Nanobody substitutions against a VapC family toxin

The target was a bacterial VapC family toxin from a type II toxin-antitoxin system.

Target sequence: MEILLDTHVFLWYMAGDSRLSSSAKLYVDNRENIRYLSMASLWEIAIKYSYGRLTLMEPYETLIPRLLQANGINVLNMSVDHMSEVANLPFPSSTHRDPFDRLIIAQSRIEDIPVLSIDAKFDVYGIQRLW

Starting nanobody, numbered sequentially along the chain: QVQLVESGGGLVQAGGSLRLSCAASGSDFDFNIMGWYRQAPGKQRELVAAIDFIGSTKYADSVKGRFTISRDNAKNTVYLQMNSLKPGDTAVYYCNLLRSSGYGDYHYWGQGTQVTVSS

In silico complex, binder last:
């Protein structure tokens, strides 16, 4: 199956972090799945890196491509249709939504790809969320 | 408002072992470099070991093969396992958290824990 990783799932998987659930880890470990990381997640990581909210011993431009290749994770590029979907994506209730999550949600809706995420707030957007 | 709290220091005979712990609190620090520095009386503070959030490590040459750094990201905690301790390892050990950005490097420091190795 195709799955779209949220940013934290990617980072937790790379770190071997126990906050990644056993079932979420199995989805990523299964090489028969087509695992995507959004360009929005790469952008979020780049911003955090540049502002000191994410610090690496190796440069971003060396480490990030190597991790993607070593784990067989594909990059899901962004399209105008994804941007149009973000522009029309509602704000259900008073829940605040970070702009990177809104892009991932929009890509999930347009591409019909389930999102692997701990965040149950994704559920209100009519997408399939795995965990 | 970062706080780093070290524990596990003490007095140990040469050849012995200690395990240091450092818990970070205050804000989101699981995407950082954490580590240990040490300072003996009259000397400058020096790096002992560091580990980033994905598990990449760096060690001072003087401790390679004897010390092991590890971390538990879910608990924001870093550990230093110190084996085959020597009198020259006697120092105050400081937990460190590093943020590196386009604005430069910023280090957060714990209060330190004393390690004393008797001959």
């Amino acid at each position: 199956m195709e799955i779209l990783l949220d940013t934290h799932v990617f980072l937790w998987y790379m770190a071997g972090d126990s906050r990644l659930s056993s079932s979420a880890k199995l989805y990523v470990d299964n090489r028969e799945n087509i695992r995507y990381l959004s360009m929005a997640s790469l952008w979020e990581i780049a911003i955090k890196y540049s502002y000191g909210r994410l610090t690496l011993m190796e440069p971003y431009e060396t480490l990030i491509p190597r991790l993607l290749q070593a784990n067989g994770i594909n990059v899901l590029n962004m399209s105008v249709d994804h941007m149009s979907e973000v522009a029309n994506l509602p704000f259900p209730s008073s829940t605040h939504r970070d702009p990177f999550d809104r892009l991932i949600i929009a890509q999930s809706r347009i591409e019909d790809i389930p999102v692997l995420s701990i965040d149950a707030k994704f559920d209100v957007y009519g997408i399939q969320r795995l965990w | 408002q970062v706080q780093l709290v070290e524990s596990g220091g003490g007095l140990v005979q040469a050849g012995g072992s200690l395990r240091l712990s450092c818990a970070a609190s205050g804000s989101d620090f699981d995407f950082n470099i954490m580590g240990w520095y040490r300072q003996a009386p009259g000397k400058q503070r020096e790096l002992v070991a560091a580990i980033d959030f994905i598990g990449s490590t760096k060690y001072a040459d003087s401790v390679k093969g004897r010390f092991t750094i590890s971390r538990d990201n879910a608990k924001n905690t870093v550990y230093l396992q110190m084996n085959s301790l020597k009198p020259g390892d006697t120092a105050v050990y400081y937990c460190n958290l590093l943020r590196s950005s386009g604005y430069g490097d910023y280090h957060y420091w714990g209060q330190g824990t004393q390690v004393t190795v008797s001959s």

None of these binders was made or assayed; all structures and binding effects were computed predictions.

1. Substituting F to I at position 53, I to L at 54, T to V at 57 and R to T at 99 in the nanobody gave a predicted loss. In CDR2, F53 had packed against target L11, L54 and L56, whereas isoleucine only grazed target A15 and L56. Losing the ring may have outweighed removing the binder's R99 from beside the like-charged target R53. The starting design remained the baseline.

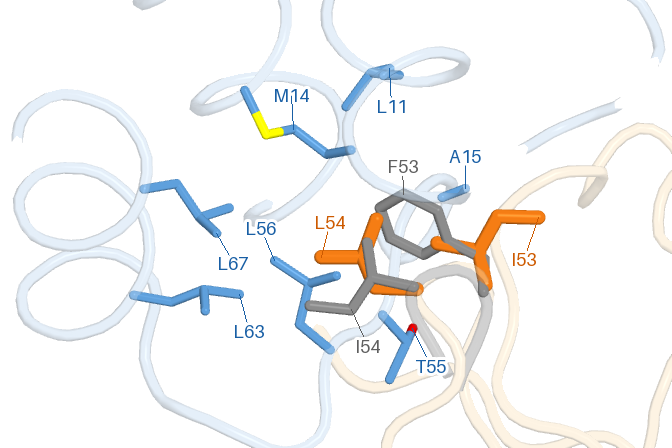
I to L at position 54 and F to I at 53 near target L11, A15 and L56, with old side chains gray, new ones orange and target residues blue. Dashes in these pictures mark polar contacts in a single prediction; the text goes by what most predictions agree on, which may be fewer bonds.

2. With I to K at position 33 and Y to I at 103, predicted affinity decreased. In CDR1, K33 still lay against target M57 but exchanged packing on target T55 for a backbone hydrogen bond. In CDR3, I103 lost the tyrosine's contact with target Y51. The binder also gave up two CDR3 hydrogen bonds and its D30 salt bridge to target R19.

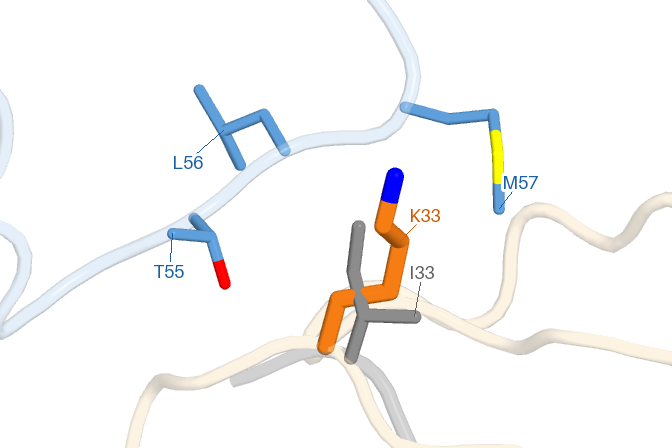
I to K at position 33, beside target T55, L56 and M57.

3. The pair I to T at position 33 and A to N at 50 ranked far lower than the baseline. The smaller, more polar threonine only brushed target T55 through M57, where isoleucine had packed. The binder's N50 gained contact with target M57, but its A74 and Y103 lost their packing. Reduced hydrophobic contact at position 33 was a plausible contributor.

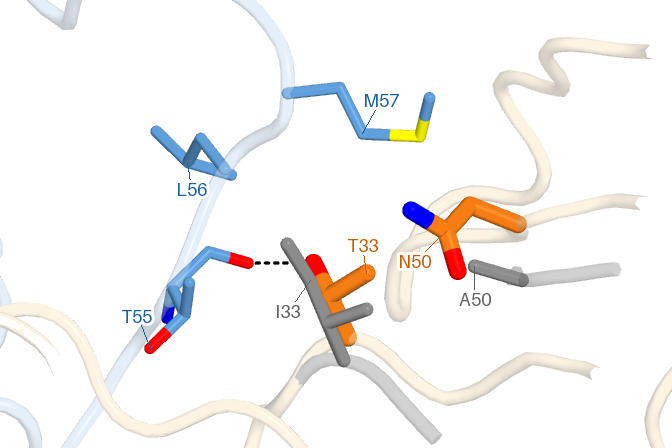
I to T at position 33 and A to N at 50, with target T55, L56 and M57.

4. A large predicted loss followed D to Y at position 52 and S to N at 101. In CDR2, D52 had hydrogen-bonded to the backbone of target M57, while S101 in CDR3 had rested against target Y51. The variant could not be placed reliably, so its contacts were unknown. A bulky ring may have fitted poorly where a short carboxylate met the target backbone.

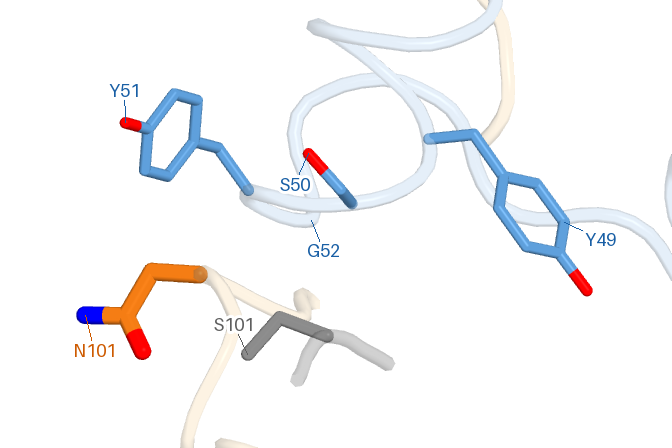
S to N at position 101, overlaid on the baseline pose near target S50, Y51 and G52.

5. Combining D to Q at position 30, I to M at 33, F to Y at 53 and S to D at 101 produced a predicted gain. The binder's Y53 packed on target L11 and A15, and its added hydroxyl allowed a hydrogen bond to target D17. The longer, flexible M33 reached target L56 as well as T55 and M57. Binder Q30 replaced the salt bridge to target R19 with a hydrogen bond, D101 stayed against target Y51, and the unchanged N32 gained hydrogen bonds to target G52 and T55. No substitution could be credited alone, and all four entered the new baseline.

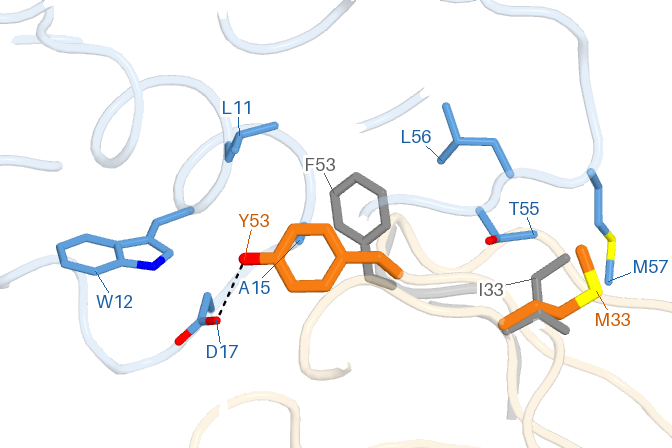
F to Y at position 53 and I to M at 33, with target L11, A15, D17 and T55 through M57.

6. Predicted affinity decreased sharply with D to E at position 28 and D to K at 52. The binder's D28 had lain against target R53, and its D52 against target L56 and M57. No dependable complex emerged. Lysine reversed the charge at position 52 and could not accept a hydrogen bond from the target backbone, making it the likelier cause.

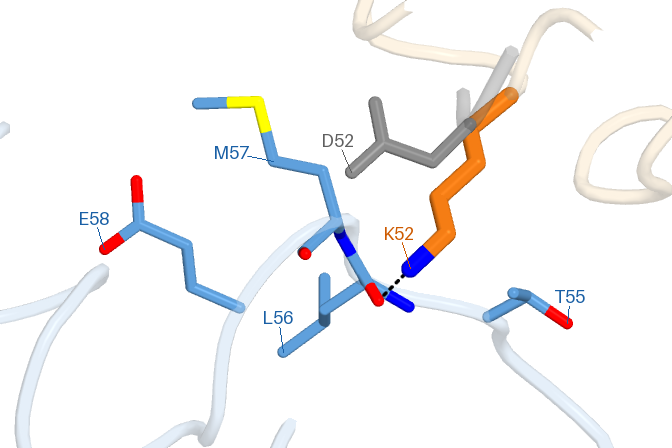
D to K at position 52, beside target T55 through E58.

7. The variant with D to E at position 28, D to Y at 52, T to R at 57 and L to V at 98 ranked far lower. Binder E28 still met target R53. Y52 packed along target T55 through M57 but lacked the aspartate's hydrogen bond, and the binder's M33 lost target L56 and M57, suggesting that the ring had crowded it out. Binder R57 found no lasting partner, and the shorter V98 kept its backbone bond to target T55 without the packing.

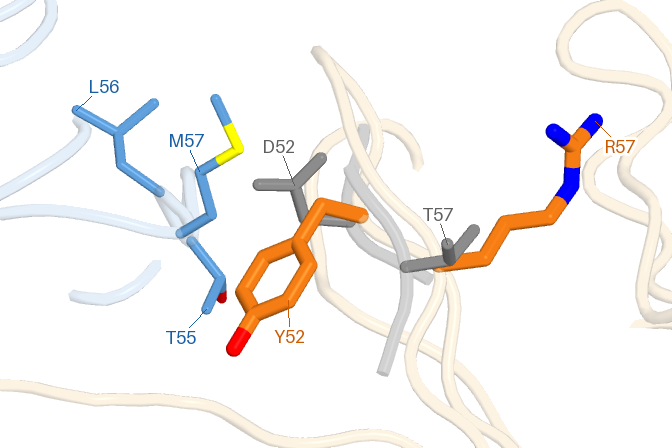
D to Y at position 52 and T to R at 57, near target T55, L56 and M57.

8. Substituting D to R at position 28 and L to P at 98 brought a predicted loss. Binder R28 put a positive charge beside target R53, which was probably unfavorable. In CDR3, proline gave up both the backbone hydrogen bond and the packing that leucine had made with target T55. Either change could have contributed.

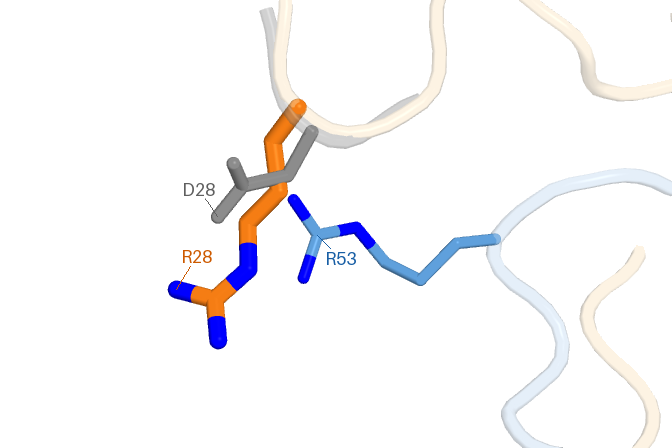
D to R at position 28, next to target R53.

9. Predicted affinity was essentially unchanged by Q to S at position 30 and F to Y at 31. Binder Y31 preserved the phenylalanine's packing on target L11 and L54 and its backbone bond to target T55, adding a hydrogen bond to target H8 and contact with target K48. The short S30 no longer bonded to target R19. These effects may have cancelled, and neither substitution was kept.

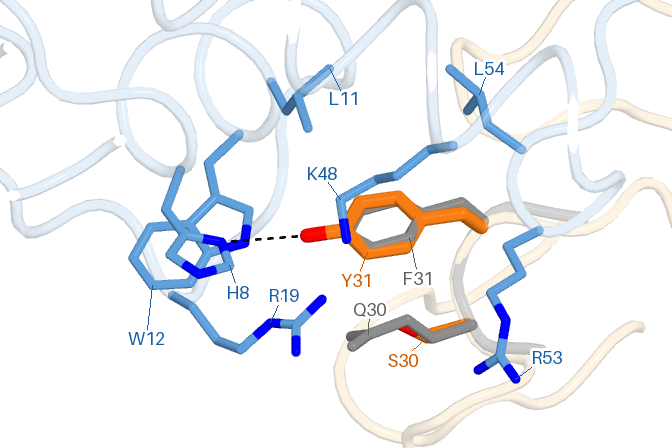
F to Y at position 31 and Q to S at 30, with target H8, L11, R19, K48 and L54.

10. Together, D to E at position 28, D to E at 52, Y to L at 53 and S to A at 56 gave a large predicted loss. No trustworthy pose was available to explain it. Leucine could not reproduce the tyrosine's bond to target D17, and alanine trimmed a side chain that had touched target M57. Glutamate at 52 kept the charge but may have been too long for the bond to the target backbone.

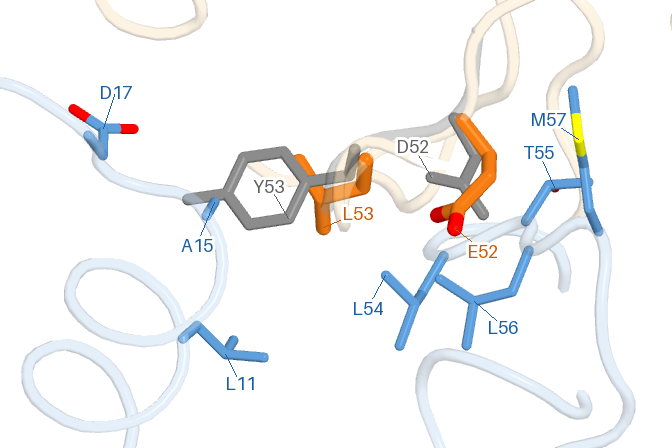
Y to L at position 53 and D to E at 52, overlaid on the baseline pose near target L11, D17 and M57.

11. With I to S at position 51 and Y to L at 53, the design ranked far lower. Binder L53 packed on target L11, L54 and L56 but lost target A15 and the hydrogen bond to target D17. Position 51 only skimmed target M57 before and after, so any harm from serine was probably indirect, perhaps through poorer support of CDR2.

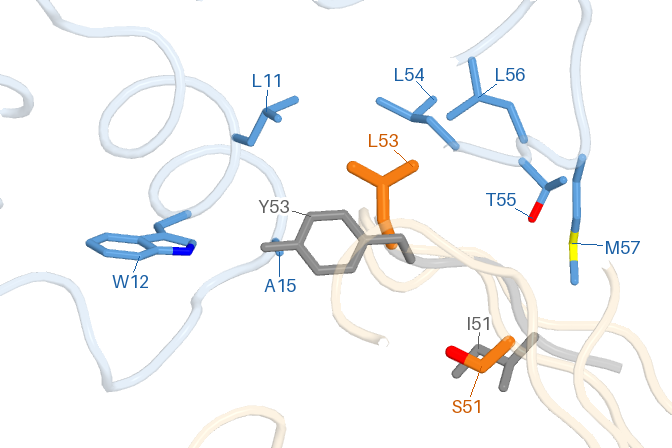
Y to L at position 53 and I to S at 51, with target L11, A15, L54, L56 and M57.

12. Predicted affinity increased with I to F at position 54 and T to I at 57. The binder's I54 had contacted just L56 and L63 on the target. Phenylalanine kept both and added target L11, M14, A15 and L67, spanning a hydrophobic patch formed largely by helices. Position 57 remained marginal to the interface, so the larger ring was the likelier source of the gain, although it was not tried alone. Both substitutions joined the baseline.

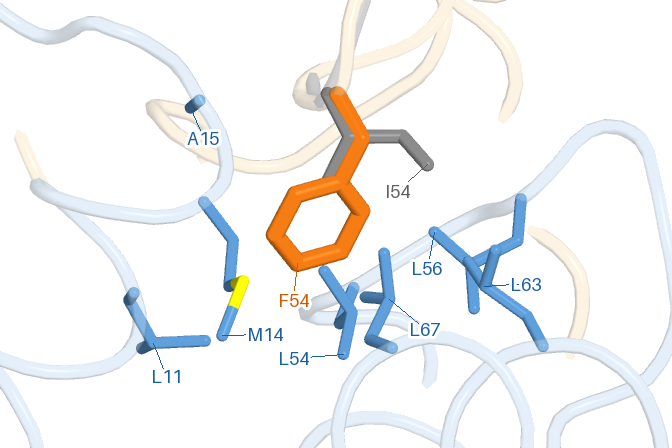
I to F at position 54, among target L11, M14, A15, L56, L63 and L67.

13. The set F to N at position 31, Y to F at 53, F to H at 54 and L to P at 98 brought a steep predicted loss. The nanobody had no reliable placement. Polar side chains had replaced two rings that both packed on target L11, F53 lacked the hydroxyl for target D17, and proline replaced a partner of target T55. Several interactions were probably weakened at once.

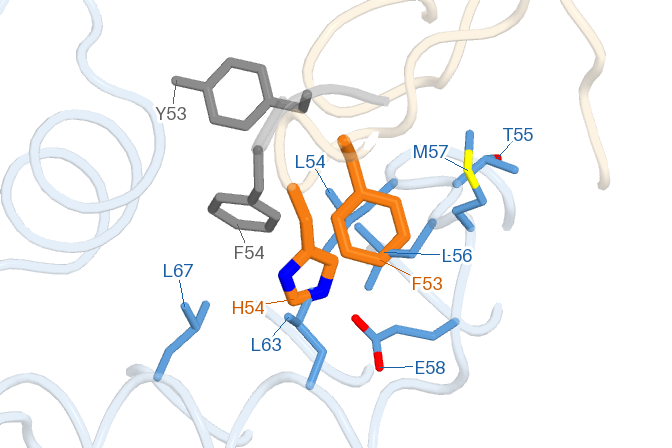
F to H at position 54 and Y to F at 53, overlaid on the baseline pose near target L56, L63 and L67.

14. A design carrying D to W at position 28 and N to H at 32 ranked lower. Despite its size, tryptophan made less contact with target R53 than aspartate had, and it offered no complementary charge. Binder H32 kept the bond to the backbone of target G52 and packed on target R53, but lost asparagine's hydrogen bond to target T55.

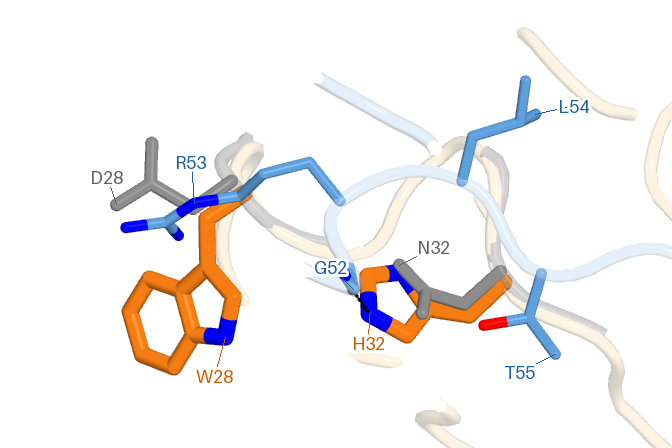
N to H at position 32 and D to W at 28, along target G52 through T55.

15. After M to V at position 33 and S to T at 100, predicted affinity decreased. The short, branched valine lost target L56 and the backbone pairing with target T55, while the binder's adjacent N32 lost both its hydrogen bonds. Binder T100 retained serine's backbone bond to target T55, which pointed to CDR1 as the more probable source of the loss.

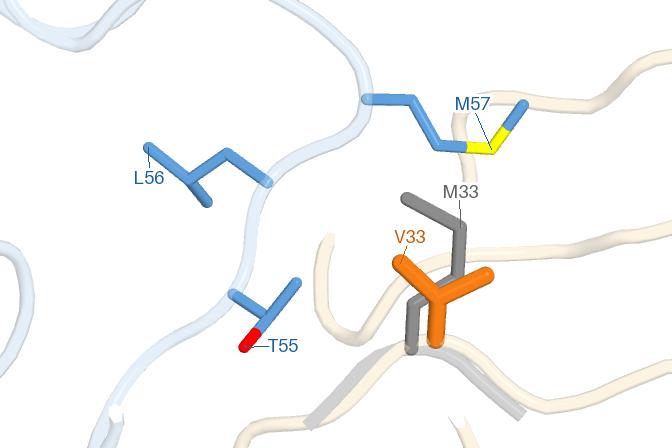
M to V at position 33, beside target T55, L56 and M57.

16. A predicted loss came with D to E at position 28, A to L at 50, F to Y at 54 and L to P at 98. Binder E28 formed a salt bridge to target R53, and L50 hardly met the target. Y54 lost target L11 and L67, perhaps because a hydroxyl suited that nonpolar patch poorly, and P98 again gave up the hold on target T55. The new charge pair apparently did not compensate.

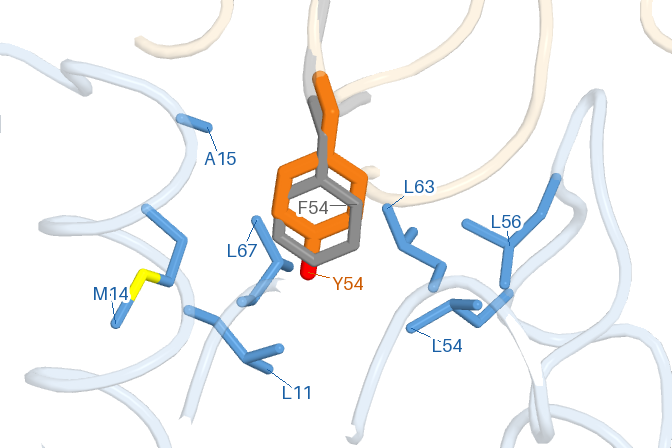
F to Y at position 54, among target L11, M14, A15, L63 and L67.

17. The combination of F to Y at position 31, M to I at 33, F to I at 54 and I to T at 57 ranked lower. Binder Y31 added target K48, this time without bonding to target H8, and T57 stayed peripheral. Binder I33 kept its packing but lost the backbone pairing with target T55, from which the binder's L98 also separated. I54 no longer reached target L11, A15 or L67, consistent with that patch favoring a larger ring.

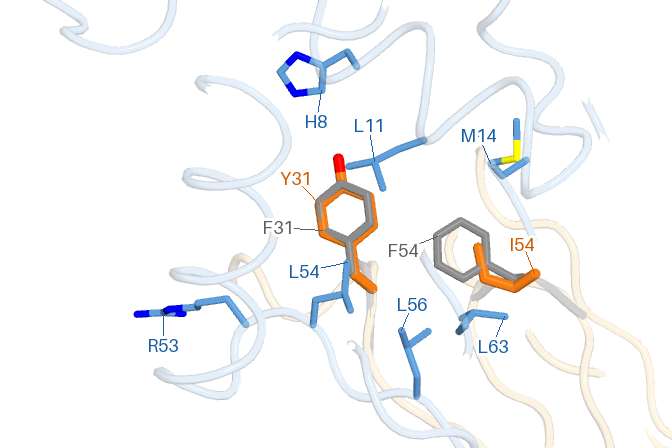
F to Y at position 31 and F to I at 54, with target H8, L11, M14, L54 and L63.

18. Predicted affinity decreased greatly with F to L at position 31, D to E at 52, F to L at 54 and G to I at 102. No credible pose was obtained, leaving the cause uncertain. The substitutions removed two rings from the target's hydrophobic surface, lengthened the side chain that had bonded to target M57, and added CDR3 bulk near target S50.

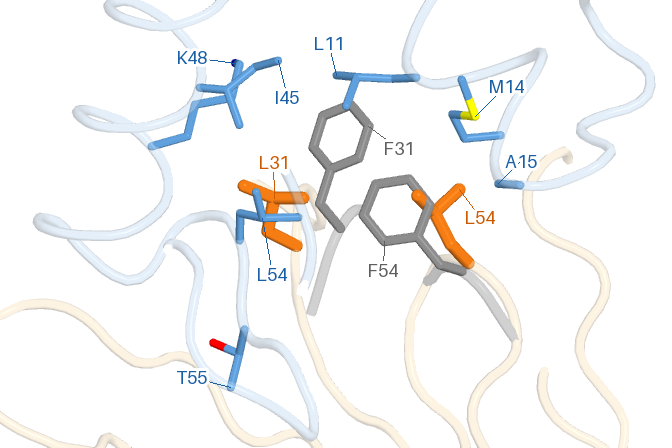
F to L at positions 31 and 54, overlaid on the baseline pose near target L11, M14, A15 and L54.

The best design overall came from step 12. It differed from the start by Q30, M33, Y53 and D101 from step 5, plus F54 and I57, and its interface was predicted with confidence.

Final sequence: QVQLVESGGGLVQAGGSLRLSCAASGSDFQFNMMGWYRQAPGKQRELVAAIDYFGSIKYADSVKGRFTISRDNAKNTVYLQMNSLKPGDTAVYYCNLLRSDGYGDYHYWGQGTQVTVSS

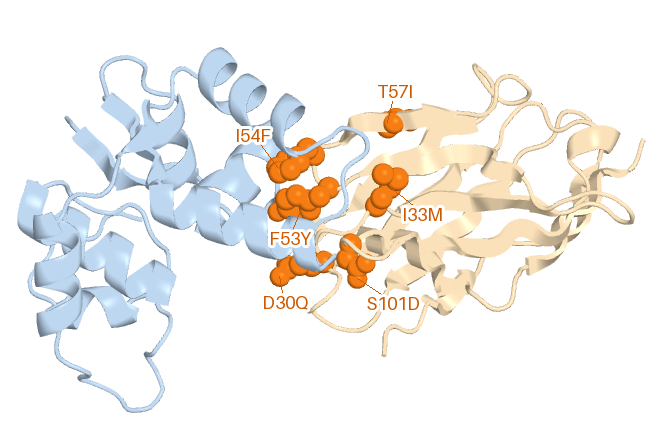
The final complex, with the target pale blue, the binder pale orange and side chains that differ from the start as orange spheres.

The predictions favored a binder that covered the target's hydrophobic surface with three aromatic rings. Binder F31 lay on target L11 and L54, where tyrosine also appeared tolerable. Y53 combined packing with a hydrogen bond to target D17, and F54 spanned the patch between target L11, M14, L63 and L67. Variants that made these rings aliphatic or more strongly polar ranked lower, as did one with tyrosine at 54. Substitutions always came in groups, so these individual preferences were inferences.

The predictions also favored close contact along the target loop from G52 to M57. On the binder, this involved a small amide at 32 for two hydrogen bonds, a flexible methionine at 33, a short aspartate at 52, and backbone bonds to target T55 from positions 31, 33, 98 and 100. The clearest thing to avoid was replacing the binder's D52, since every variant that did so, even with glutamate, showed a large predicted loss. Designs with proline at 98, a short or charged side chain at 33, or arginine at 28 facing target R53 were also disfavored.